The target is a transposase from Actinomycetes, possibly just one domain of it: MGPVEKAVRDDVEQLGDLAGVEPSLSEMAYTLARSIDTAASGECQTCGEAVAGADDGRSLPQLNRELRQTLAQLLEGRAAEDDDDLGDLGSPE

The starting design is a 91-residue minibinder: NKSEEEDKEILELLEELREKMRKIYKKGGSFKSLFAAFDFYISYPKENLDFDEEVIENIKEFEKFLKKNVKKSEEIKEVLKIIRKLIKLLQ

A model of the two together, with the target as the first chain:
């Protein structure tokens, strides 16, 4: 398991139980992370690990963008549920 | 050499950025995977400092993501400062 995939799994685990489309989004994130681990070559000073990828890293900009978008969707669903109080508390009815 | 001097400044900022991202990663906060993934993306300085427009846009997108989705700890503020400097040098 590569270092980016490991970190994504840790991030998703912090979300707790997954519901709705979240299992599918998490699987997409894992796949994207494996692709980053495969494409990258060199050291990650942030995680302290290195990879010897078979790619020249040309796909990394797109993979990074897609991973950010996927994780943002996971958080947006939870942020919306956490912030949404119009149906519960925020509005008198 | 002007080109070599600019490359050296970019490399120094990238090293500083990676150090700050490592601090954030070790704290185990939300989105630590994105800092690791971004680190691999910017680790390019030892092989090629050819930051084309797509790369610059990706760095700007990362800046926006941090501003929108991550609480502004001191470490995040430091990362944002370094990213802003990088964007200015790369444009």
């Amino acid at each position: 398991m590569g270092p980016v995939e490991k970190a994504v799994r840790d991030d998703v685990e912090q979300l707790g139980d997954l519901a709705g489309v979240e299992p599918s989004l998490s699987e997409m994130a894992y796949t994207l992370a494996r692709s980053i681990d495969t494409a990258a070559s060199g050291e990650c000073q942030t995680c302290g690990e290195a990879v010897a990828g078979a790619d020249d890293g040309r796909s990394l900009p797109q993979l990074n963008r897609e991973l950010r978008q996927t994780l943002a969707q996971l958080l947006e669903g939870r942020a919306a549920e956490d912030d949404d109080d119009l149906g519960d508390l925020g509005s008198p009815e | 050499n002007k080109s070599e001097e600019e490359d050296k400044e970019i490399l120094e900022l990238l090293e500083e950025l990676r150090e700050k991202m490592r601090k954030i990663y070790k704290k185990g906060g939300s989105f630590k995977s994105l800092f690791a993934a971004f680190d691999f993306y910017i680790s390019y300085p030892k092989e090629n400092l050819d930051f084309d427009e797509e790369v610059i846009e990706n760095i700007k997108e990362f800046e926006k993501f941090l501003k929108k989705n991550v609480k502004k700890s001191e470490e995040i503020k430091e990362v944002l400062k370094i990213i802003r400097k990088l964007i200015k040098l790369l444009q």

The site is mostly helical. The binder's second helix lies against the target's V4, A7, D11 and N64, its third against P61, R65 and R68, and its first along the stretch from E43 to C47. Swaps always refer to binder residues. All structures and binding effects here are computed predictions, not measurements.

Q: Would F35Y, E54Q and E61Q together bind better or worse than the starting design?

A: Far worse, by prediction, and no reliable pose emerges. Before the swaps, binder E54 forms a salt bridge with target R65, and E61 with both R65 and R68, while F35 only grazes target T46. Glutamine keeps glutamate's shape but lacks its charge, so losing these bridges is the likely cost. The starting design remains the current lead.

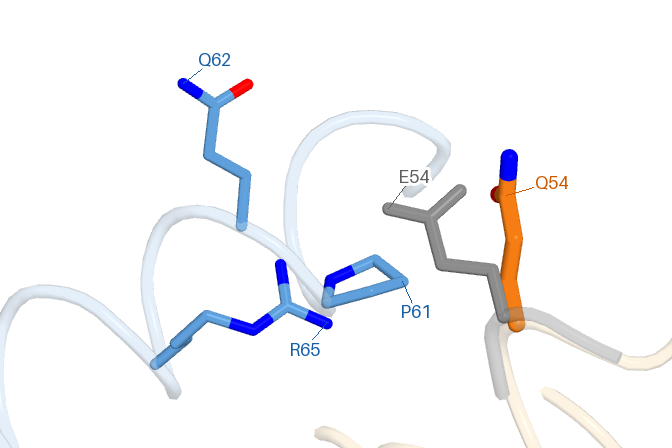
E54Q near target P61, Q62 and R65, laid onto the earlier pose, with the old side chain gray, the new one orange and target residues blue. The close-ups each come from a single predicted structure, whose polar contacts are dashed; the text counts only contacts that most of the models share.

Q: Is the D39E, E61D variant worth pursuing?

A: No, it is predicted to bind worse. Binder D39 hydrogen-bonds to target Q45 and T46, whereas the longer glutamate finds no stable partner. The shorter D61 still reaches target R68 but not R65. The pose moves and first-helix contacts drop away. Both charges are preserved, which suggests that reach matters too.

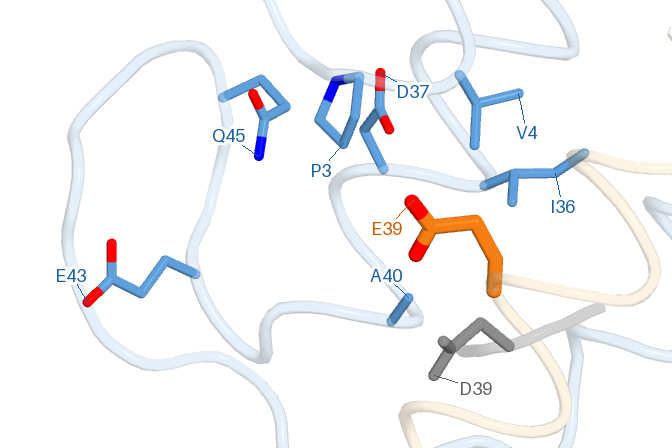
D39E with target V4, A40, E43 and Q45.

Q: Would you keep or drop A37L with N58D?

A: Drop it; predicted binding suffers, and the pose is uncertain. Binder A37 rests on target V4, where leucine may be too bulky. N58 hydrogen-bonds to target R68 and the backbone of P61. Aspartate could attract the arginine, but cannot donate a hydrogen bond to a backbone carbonyl. Either swap could be responsible.

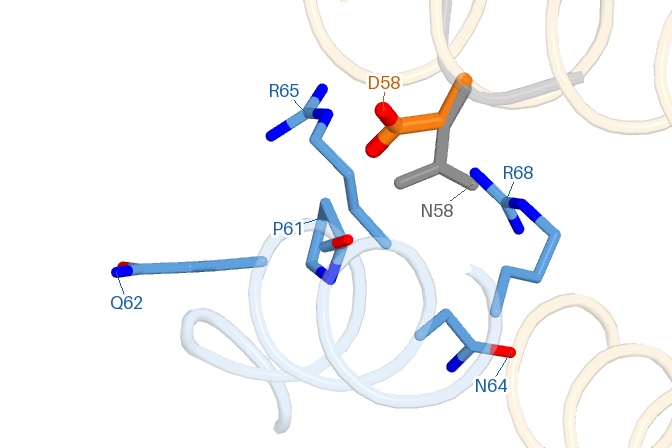
N58D near target P61, N64 and R68, laid onto the earlier pose.

Q: What is your verdict on R18M with F40Y: a help, a hindrance or neither?

A: A predicted hindrance. Binder R18 hydrogen-bonds to the backbone of target E43 and leans on Q45; methionine does neither. Y40 keeps the phenylalanine's contacts with target P3, V4 and A40, but trades C44 and V51 for I36. The binder shifts, and its M21 and R22 leave target T46.

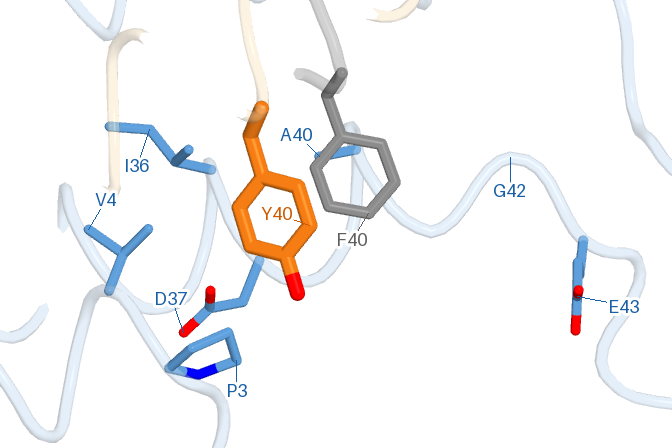
F40Y with target P3, V4, I36 and A40.

Q: Would M21L, F40P and I56F bind better or worse than the current lead?

A: Worse, in the model, with no dependable pose. In the current lead, M21 touches target T46, F40 covers the patch around target P3 and V4, and I56 makes no lasting contact. Proline lacks a backbone NH and may distort the second helix, though the other swaps could contribute.

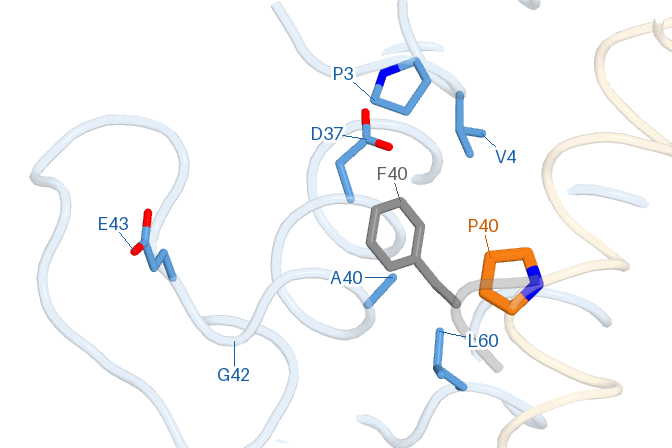
F40P with target P3, V4 and A40.

Q: Is the combination of F31Q, D39E and F65M worth pursuing?

A: No, weaker binding is expected. Binder F31 lies on target L71 and L75, while polar glutamine retains only L75. M65 meets target R68 and A72 just as phenylalanine does. E39 again loses the aspartate's hydrogen bonds, and the first helix again sheds contacts as the pose shifts. That repetition casts suspicion on D39E, despite new backbone hydrogen bonds to target Q14 and N64.

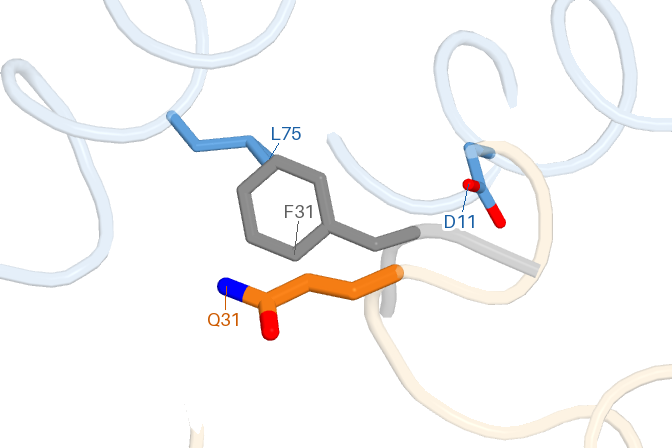
F31Q with target D11 and L75, the old binder laid onto the new pose.

Q: Would you keep or drop R22L, Y25N and F38N?

A: Drop them; modelled binding falls. Binder R22 lies against target Q45 and T46, and Y25 against A7, T46 and C47. Neither smaller replacement holds a contact. N38 only brushes target N64, to which F38 makes a backbone hydrogen bond. The shifted pose adds packing on target V4 and L75, apparently too little to compensate.

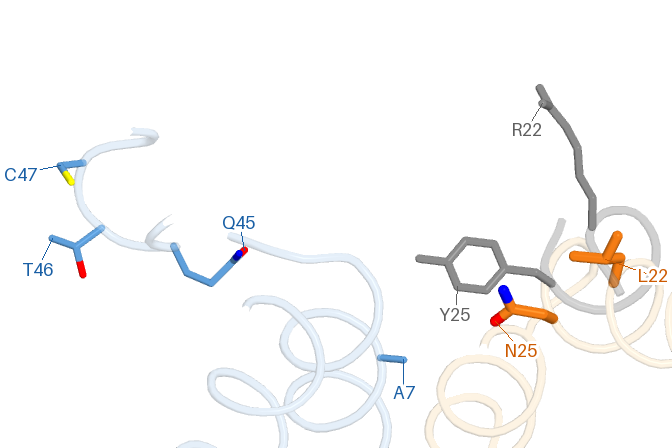
Y25N and R22L with target A7, Q45, T46 and C47.

Q: Is R18T with M21I a help, a hindrance or neither?

A: A hindrance, as computed, and the binder cannot be placed with confidence. The long R18 and M21 side chains reach target E43, Q45 and T46. Threonine and isoleucine are shorter and branch near the backbone, so they may fall short or sit less comfortably in the first helix.

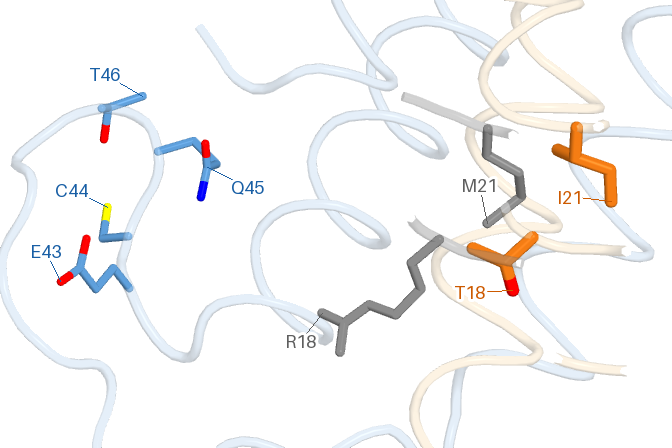
R18T and M21I with target E43, Q45 and T46.

Q: Would F31L with N69Y bind better or worse than the current lead?

A: Better, by prediction, and this becomes the current lead. Binder N69 has no regular partner, but tyrosine extends from the third helix over target A72, L75 and E76 and hydrogen-bonds to E76. Binder K68 gains a salt bridge to that glutamate too. L31 stays on target L75, gives up L71 and adds a backbone hydrogen bond to D11, while binder L34 leaves target L67 and L71. The tyrosine, whose ring and hydroxyl suit this mixed surface, probably drives the gain, though it is not tested alone.

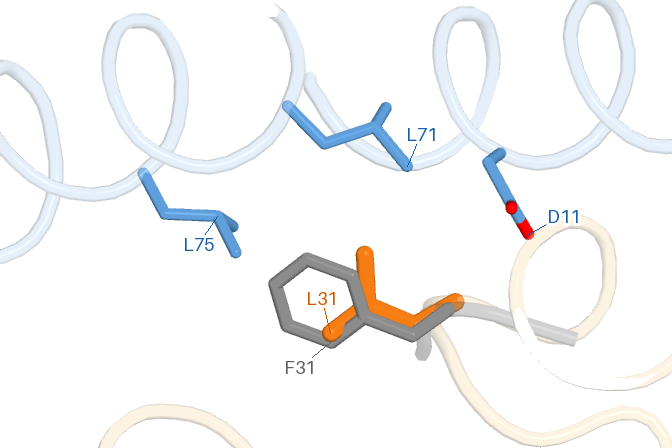
F31L with target D11, L71 and L75.

Q: Are R18V, S33W and E54I worth pursuing together?

A: No, predicted binding weakens. Binder W33 retains serine's contacts with target A7, V8 and D11 and also reaches L71 and L75. However, V18 loses target Q45, while I54 simply sits on target P61 as the glutamate does. The pose shifts, pulling binder R22 and Y25 off target T46. Tryptophan may be wedging the partners apart despite its extra contacts.

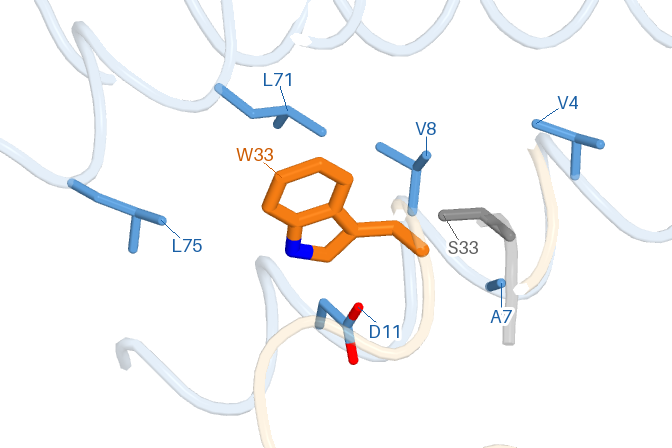
S33W with target A7, V8, D11, L71 and L75.

Q: Would you keep or drop N1S, P45A and N58Q?

A: Keep them; computed binding improves, making this the current lead. Binder Q58 preserves asparagine's hydrogen bonds to target R68 and the P61 backbone, and its extra length lets it rest against P61. Binder positions 1 and 45 have no steady contacts before or after, but replacing proline may stabilize the second helix. On that helix, A36 now meets target V4 and A37 forms a backbone hydrogen bond with target N64. The first helix loses contacts with target Q45 and T46, so these look dispensable here.

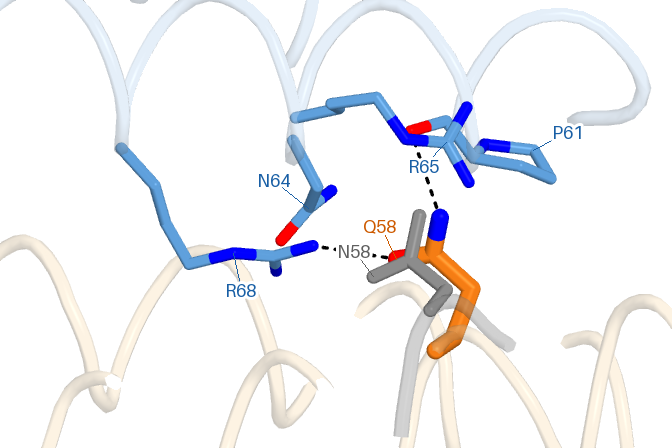
N58Q with target P61, N64, R65 and R68.

Q: What is your verdict on A36F, F38H and F40R?

A: A large predicted hindrance. Binder F36 meets target P3 and A7 instead of V4. H38 gains a hydrogen bond to target R68 but loses the backbone bond to N64. R40 keeps only target A40, abandoning P3 and V4. Adding bulk and charge beside this nonpolar patch plausibly spoils the fit.

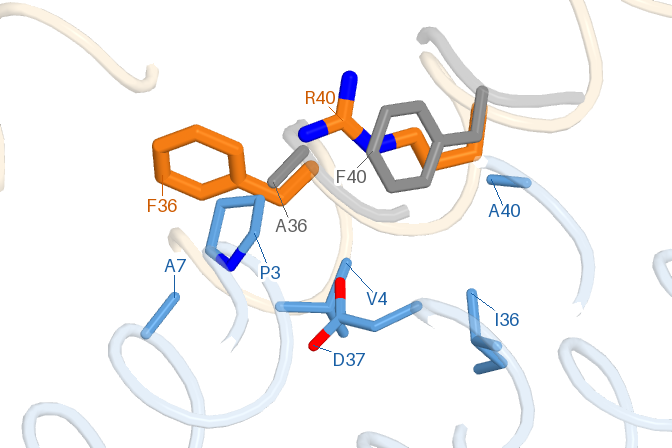
F40R and A36F with target P3, V4, A7 and A40.

Q: Would I10V, I24V and F40A bind better or worse than the current lead?

A: Better, according to the model, so this becomes the current lead. Binder positions 10 and 24, on the first helix, make no consistent target contact with either side chain. Alanine at 40 gives up the ring's packing on target P3, V4 and A40, and only skims I36, A40 and L60. The contacts do not explain the gain. A small, helix-friendly residue may ease the fit, or the valines may act within the binder.

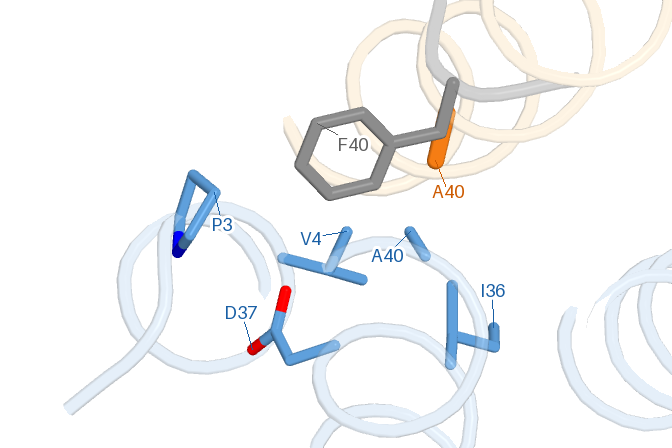
F40A with target P3, V4, I36 and A40.

Q: Is the K32A, K72P, I83L variant worth pursuing?

A: No, it is expected to bind worse. Binder K32 lies on target A7 and forms a salt bridge with D10. Alanine loses both, retaining only the backbone hydrogen bond to target D11. Binder positions 72 and 83 stay clear of the target, so the lysine is the likeliest loss, although effects on the fold remain possible.

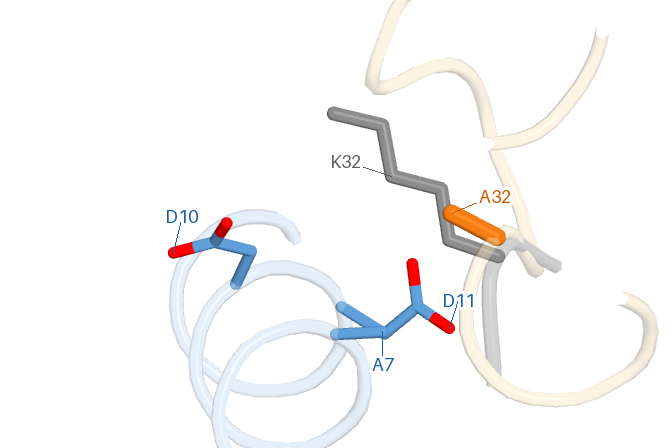
K32A with target A7, D10 and D11.

Q: Would you keep or drop K32A paired with Y44A?

A: Drop it; predicted binding declines. Binder A32 again forfeits target A7 and D10. Binder Y44 covers target G57 and L60, whereas alanine scarcely reaches L60. A second setback with K32A strengthens the case for lysine, but the missing ring may also matter.

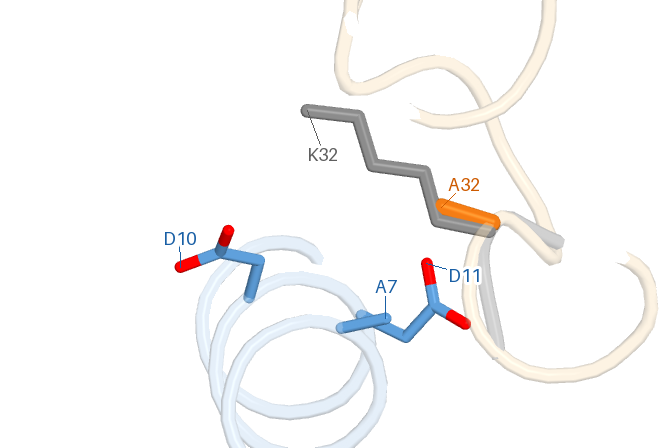
K32A, from the variant with Y44A, beside target A7, D10 and D11.

Q: Are S33D, A37N and F65L a help, a hindrance or neither?

A: A major hindrance in the prediction, leaving no trustworthy pose. Binder S33 hydrogen-bonds to target D11, which would probably repel an aspartate. Asparagine may crowd the spot where binder A37's backbone meets target N64, and leucine offers less surface than binder F65 spreads over target R68, A72 and L75. The current lead stands.

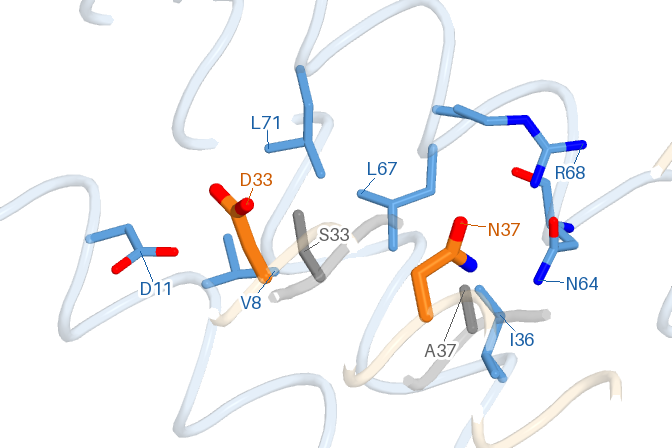
S33D and A37N with target V8, D11, N64 and R68.

The best design overall comes from the I10V, I24V, F40A round and also carries F31L, N69Y, N1S, P45A and N58Q. It is predicted to bind far better than the start, with a confidently modelled interface.

Its sequence is: SKSEEEDKEVLELLEELREKMRKVYKKGGSLKSLFAAFDAYISYAKENLDFDEEVIEQIKEFEKFLKKYVKKSEEIKEVLKIIRKLIKLLQ

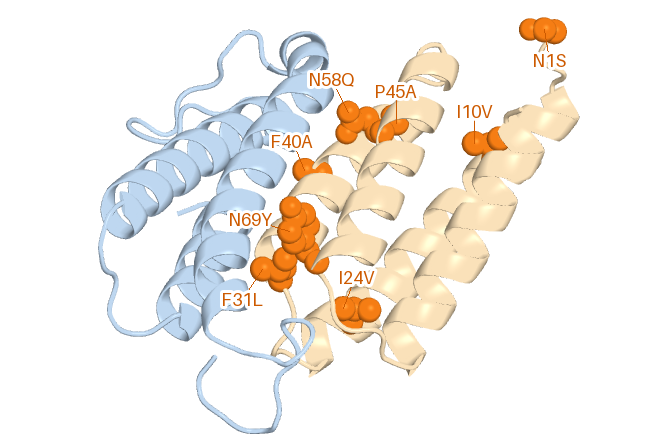
The final complex, with the target pale blue, the binder pale orange and side chains that differ from the start as orange spheres.

What this target wants has to be inferred from grouped swaps. The predictions favor an interface carried by the binder's second and third helices, with the first helix's contacts ultimately dispensable.

On the second helix, they favor lysine at 32 for target D10, serine at 33 for target D11, and alanines at 36, 37 and 40. Backbone hydrogen bonds from binder 37 and 38 hold target N64, while tyrosines at 41 and 44 cover target L60. In the preceding loop, leucine at 31 suffices for target L75.

On the third helix, they favor glutamine at 58 against target P61, glutamate at 61 bridging target R65 and R68, phenylalanine at 65 over target A72 and L75, and tyrosine at 69 reaching target E76.

The predictions discourage removing the charge at binder 32 or 61, shortening E61, placing an acid beside target D11, enlarging binder 33, 36 or 37, and putting proline or arginine at binder 40.